Side-chain changes in a nanobody against a Bacteroidota response regulator

The target is a response regulator from Bacteroidota, possibly a single domain of it: MLKVLIVDDDNDLLEMVSLILQTHGMEVLSLNDHTDFFTALSNYKPDLVVLDIYLNDADGRELCRQLKKTEEFSGTPVLLYSAGHISPSSIEDCQANDFLQKPFNISVLLNRIHQQVPQPG

The starting nanobody, numbered sequentially along its chain, is: QVQLVESGGGLVQAGGSLRLSCAASGSDFSSYILGWYRQAPGKQREVVATSSRLGYTMYADSVKGRFTISRDNDKNTVDLQMNNLKPEDTADYYCRADLFRGGIPVADYWGQGTQVTVSS

All structures and outcomes here are computed predictions, and nothing has been measured in a laboratory.

The first candidate, Y56W in CDR2, ranks level with the starting design, which remains the running best. Like the binder's Tyr56, tryptophan hydrogen bonds to target Asp10 and packs against Leu13 and Met16. It trades packing on target Asp10 and Asp12 for Lys102 and Pro103, so the larger ring appears to redistribute contact without net benefit.

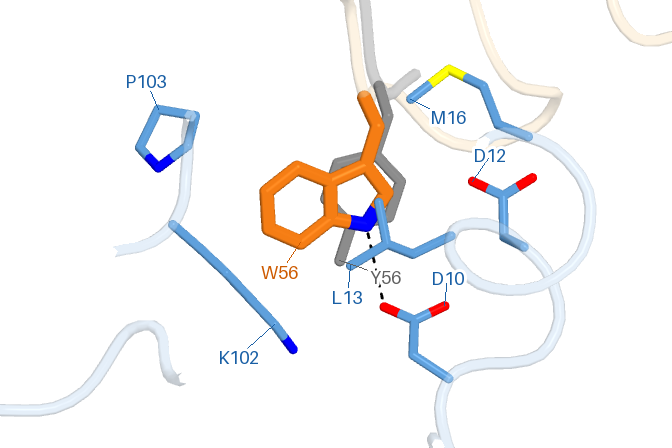
Y56W near target Asp10, Leu13, Met16, Lys102 and Pro103, with the old side chain gray, the new one orange and target residues blue. Throughout, dashed lines are the polar contacts of just the one model drawn; the discussion ignores those that don't recur across predictions.

Combining S52I and L54T in CDR2 brings a large predicted loss, and the pair is dropped. Binder Ser52 hydrogen bonds to target Asp12 and rests against Met16, while binder Leu54 meets Asp12 through both packing and a backbone hydrogen bond. The candidate cannot be docked reliably. Isoleucine lacks a hydroxyl to offer the carboxylate, a plausible cause, but the two changes are not separated.

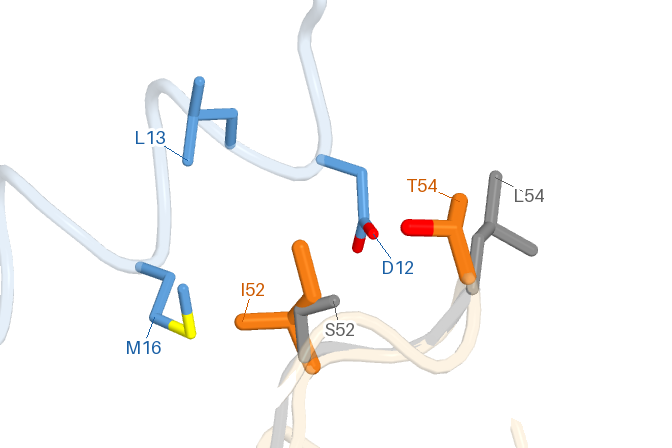
S52I and L54T, overlaid on the earlier design's pose, near target Asp12, Leu13 and Met16.

With T50L, also in CDR2, computed binding goes up, and this candidate becomes the running best. Binder Thr50 packs only on target Met16. Leucine keeps that contact and reaches Ile20, one helical turn along, while Ile33 in the binder's CDR1 also picks up Met16. The longer, wholly nonpolar side chain probably covers this hydrophobic face of the helix more completely.

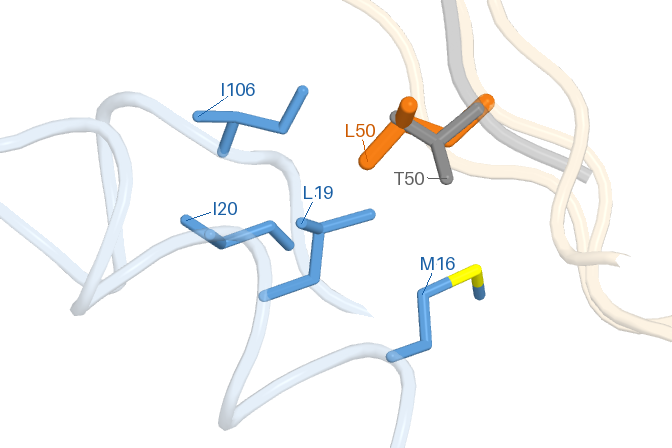
T50L beside target Met16, Leu19, Ile20 and Ile106.

The CDR3 pair F100G and P105M scores far below the running best and is set aside. Binder Phe100 lies against target Glu15 and Leu19, whereas glycine only grazes Glu15. At binder position 105, proline brushes target Gln22 and methionine finds no lasting partner. Removing the aromatic cover from Leu19 is the likelier cost, although neither change is tested alone.

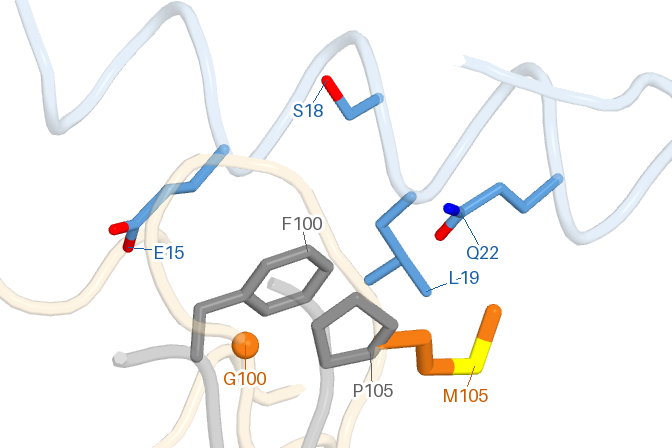
F100G and P105M near target Glu15, Ser18, Leu19 and Gln22.

R53K in CDR2 leaves predicted binding essentially unchanged, so the running best keeps Arg53. Both binder residues form a salt bridge with target Glu15 and a backbone hydrogen bond to Asp12. Either long, positively charged side chain seems to suit this acidic stretch.

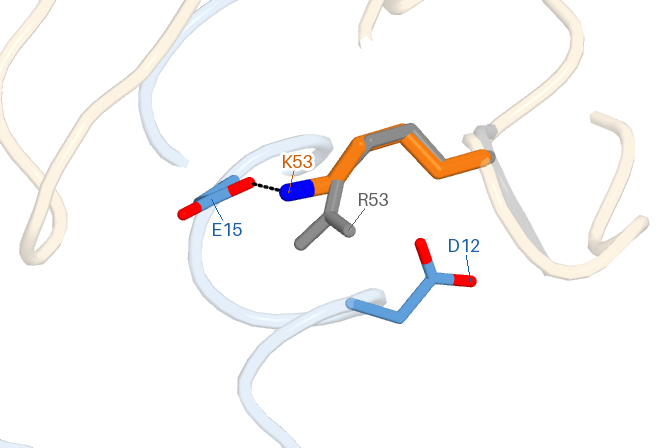
R53K beside target Asp12 and Glu15.

A candidate with M58L in CDR2 and P105F in CDR3 ranks far lower and is not retained. Binder Met58 spans target Met16, Ile20, Phe104 and Ile106, but leucine holds only the two isoleucines. Binder Leu50 also loses target Ile20, and framework Val47 loses Ile106. The new Phe105 packs on target Ser18, Leu19 and Gln22, yet the added contacts do not rescue the pair. Flexible, unbranched methionine may fit this hydrophobic patch better, or the phenylalanine may shift the binder away from it.

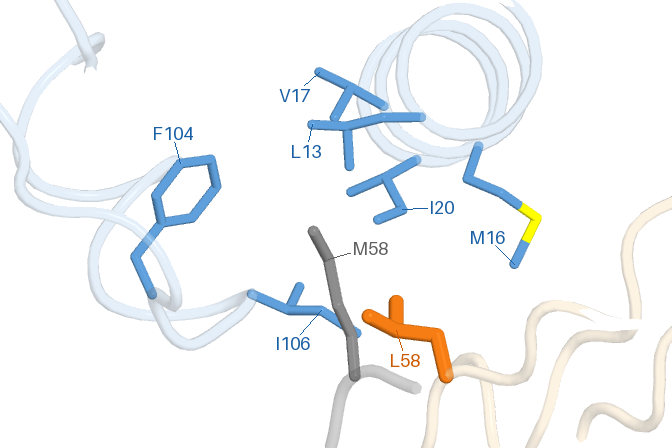
M58L among target Leu13, Met16, Val17, Ile20, Phe104 and Ile106.

Y56S in CDR2 with D98A in CDR3 reduces predicted binding, and neither is kept. Serine hydrogen bonds to target Asp12 but gives up the tyrosine's bond to Asp10 and all its packing. Binder Arg53 and Leu54 also lose their backbone bonds to Asp12. Alanine at 98 touches target Leu19 as aspartate does, so the visible damage centers on CDR2, though a contribution from D98A cannot be excluded.

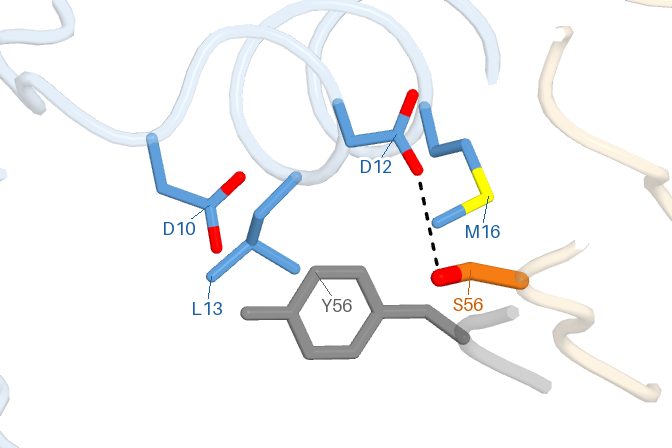
Y56S near target Asp10, Asp12, Leu13 and Met16.

R53K together with G103L in CDR3 scores above the running best and replaces it. Lys53 preserves the binder's bonds to target Asp12 and Glu15. Where binder Gly103 only skims target Glu15 and Ser30, leucine packs on Asn11, Leu14, Glu15, Ser30 and Asn32, although binder Met58 slips off Ile20. Since R53K alone is neutral, the gain most likely comes from leucine filling space between the target's helix and the adjacent strand.

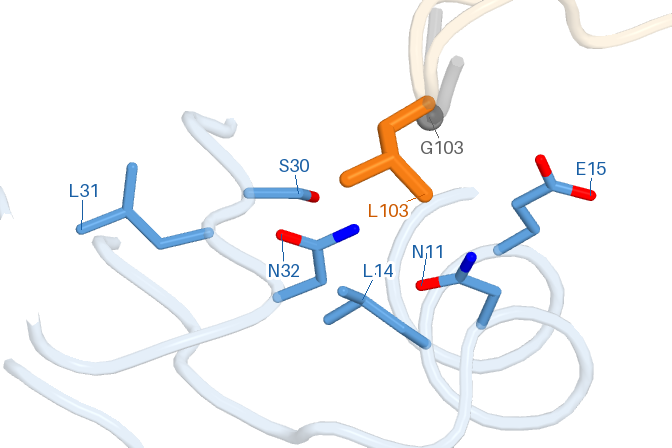
G103L beside target Asn11, Leu14, Glu15, Ser30, Leu31 and Asn32.

Computed binding falls sharply with D98L and L103E in CDR3, and both are discarded. The model finds no dependable placement for this candidate, so the contacts of binder Asp98 with target Leu19 and of binder Leu103 with its patch have no counterpart to compare. Glutamate would put a negative charge beside target Leu14 and Glu15, which is probably unfavorable, but D98L may share responsibility.

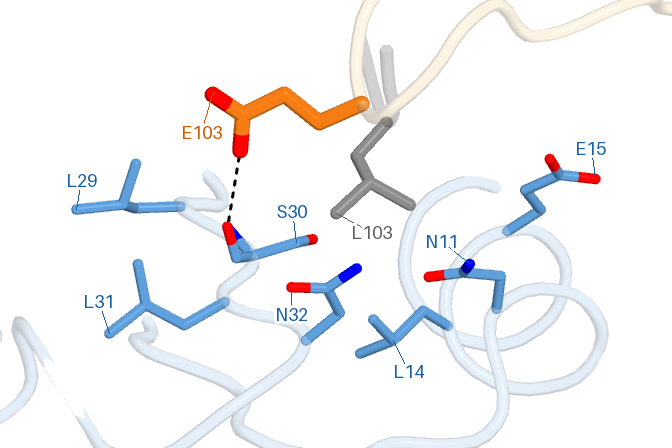
L103E near target Asn11, Leu14, Glu15, Ser30 and Asn32.

K53A on its own gives a large predicted loss, so Lys53 stays. Alanine keeps neither the salt bridge to target Glu15 nor the backbone bond to Asp12. Binder Leu54 also loses its bond to Asp12 and Tyr56 releases Asp10, while framework Tyr37 and Val47 pick up target Thr23. Given that arginine and lysine perform alike, the positive charge appears to anchor CDR2 on the acidic end of the helix.

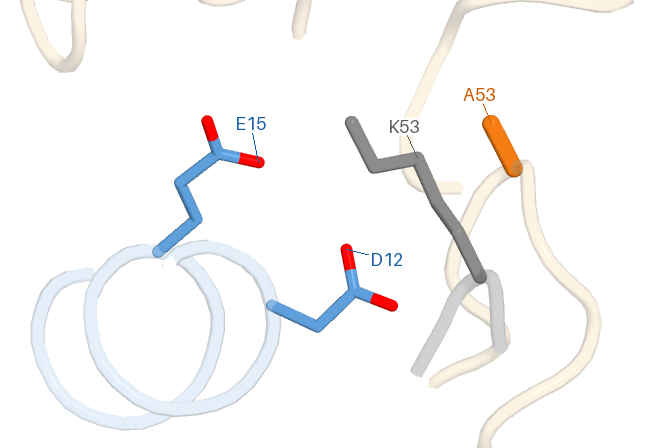
K53A beside target Asp12 and Glu15.

The CDR2 changes L50I and L54S together rank lower, leaving the running best as it is. Isoleucine touches the same target Met16 and Ile20 as leucine. Serine still hydrogen bonds to target Asp12 but no longer packs against it. Binder Ile33 loses Met16 and Tyr56 loses Asp10, although Met58 regains Ile20. Either altered branching at 50 or the shorter side chain at 54 could be responsible.

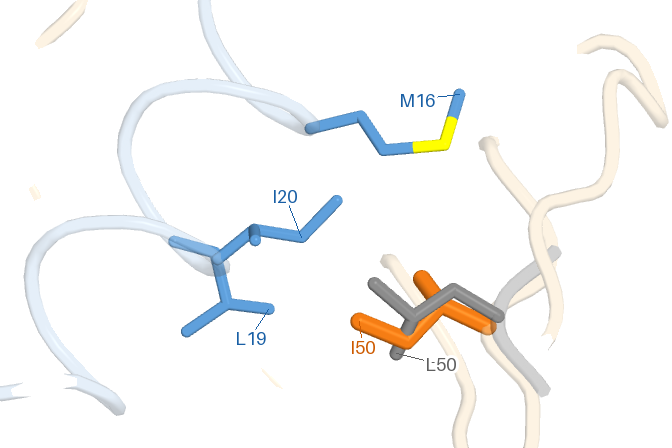
L50I near target Met16, Leu19 and Ile20.

L54K makes no appreciable difference to predicted binding and is not carried forward. Lysine repeats leucine's packing and backbone hydrogen bond at target Asp12 without forming a salt bridge. This binder position seems to contribute through its main chain and a reasonably long side chain, with no benefit from added charge.

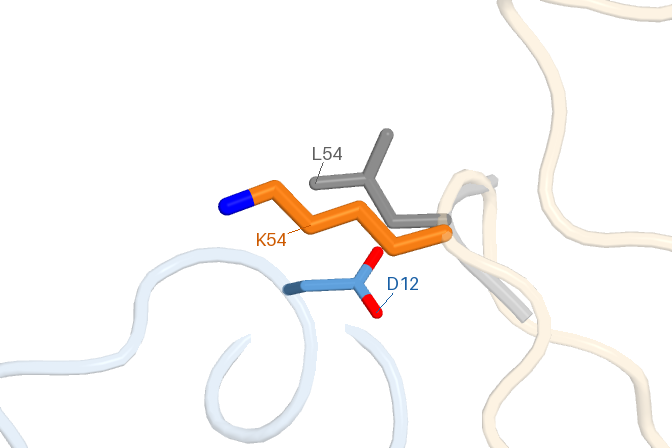
L54K beside target Asp12.

T57A in CDR2 with P105L in CDR3 yields a predicted gain, and both enter the running best. Alanine gives up the faint contact of binder Thr57 with target Met16. Leu105 only brushes target Leu19 and Gln22, where proline brushes Gln22 alone. Binder Met58 recovers target Ile20, while Tyr56 loses Asp10 and Met16. These contacts do not explain the gain, and neither change can be credited individually.

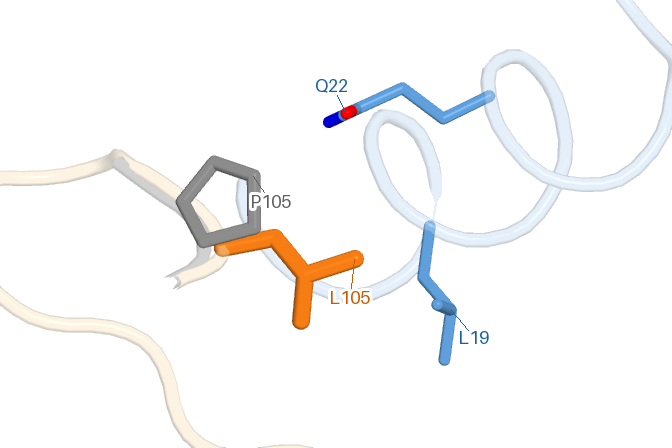
P105L near target Leu19 and Gln22.

With D98G and L103F in CDR3, the candidate scores far below the running best and is passed over. Binder Leu103 now packs on target Leu14, Ser30 and Asn32, and phenylalanine adds Asn11 and Glu15. However, glycine at 98 loses target Leu19, binder Arg96 moves onto Leu19 and Thr23, and binder Leu54 loses its backbone bond to Asp12. A loosened loop or an oversized ring could each disturb the fit, and broader contact at 103 does not ensure a higher rank.

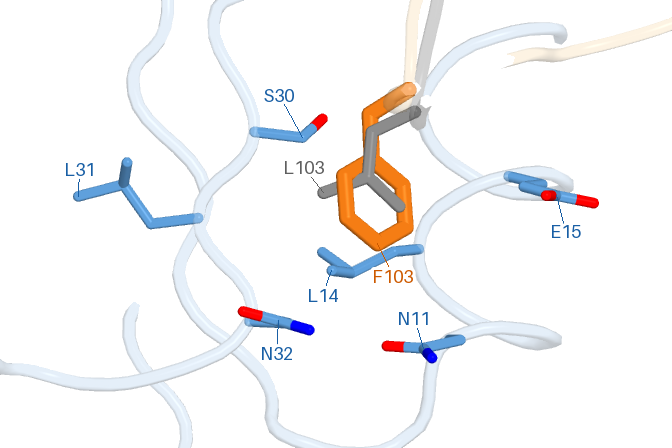
L103F beside target Asn11, Leu14, Glu15, Ser30, Leu31 and Asn32.

The reversion L103G lowers computed binding, so leucine is retained. Its packing on target Leu14, Ser30 and Asn32 shrinks to a marginal contact with Ser30. This isolated change supports the earlier inference that the leucine side chain itself is useful.

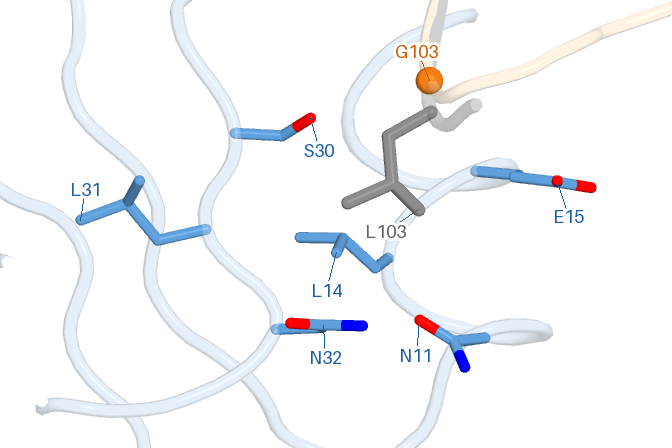
L103G near target Asn11, Leu14, Glu15, Ser30, Leu31 and Asn32.

The best design overall carries T50L, R53K, T57A, G103L and P105L, ranks far above the start and has a confidently predicted interface. Its sequence is: QVQLVESGGGLVQAGGSLRLSCAASGSDFSSYILGWYRQAPGKQREVVALSSKLGYAMYADSVKGRFTISRDNDKNTVDLQMNNLKPEDTADYYCRADLFRGLILVADYWGQGTQVTVSS

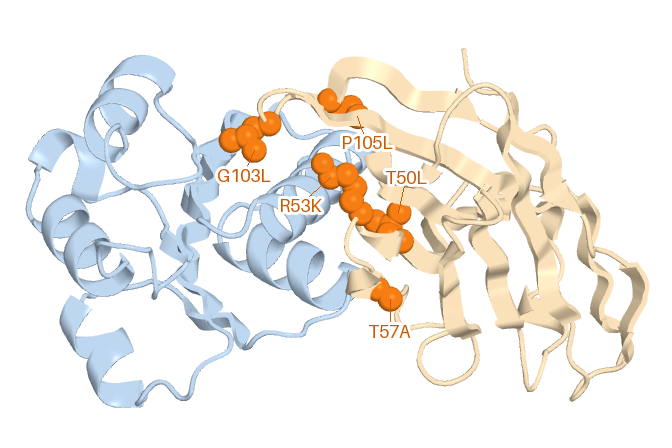
The final complex, with the target pale blue, the binder pale orange and side chains that differ from the start as orange spheres.

The predictions favor a binder that serves both the acidic and the hydrophobic parts of the target helix running from Asn11 to His24. At target Asp12 and Glu15, they favor lysine or arginine at binder position 53, supported by hydrogen bonds from Ser52 and the backbone of residue 54. Leucine and lysine serve equally at 54, as do tyrosine and tryptophan at 56. Over target Met16, Leu19, Ile20, Phe104 and Ile106, the preferred design places nonpolar side chains: Leu50, Met58, Ile33, Val47 and Phe100. Leucine at binder position 103 extends the interface to target Leu14, Ser30 and Asn32. Ala57 and Leu105 are favored only as a pair.

The clearest things to avoid are removing the positive side chain at binder position 53 and returning to glycine at 103. Paired changes also caution, less directly, against isoleucine at 52, small residues at 54, 56 or 100, leucine at 58, glutamate or phenylalanine at 103, and replacing Asp98.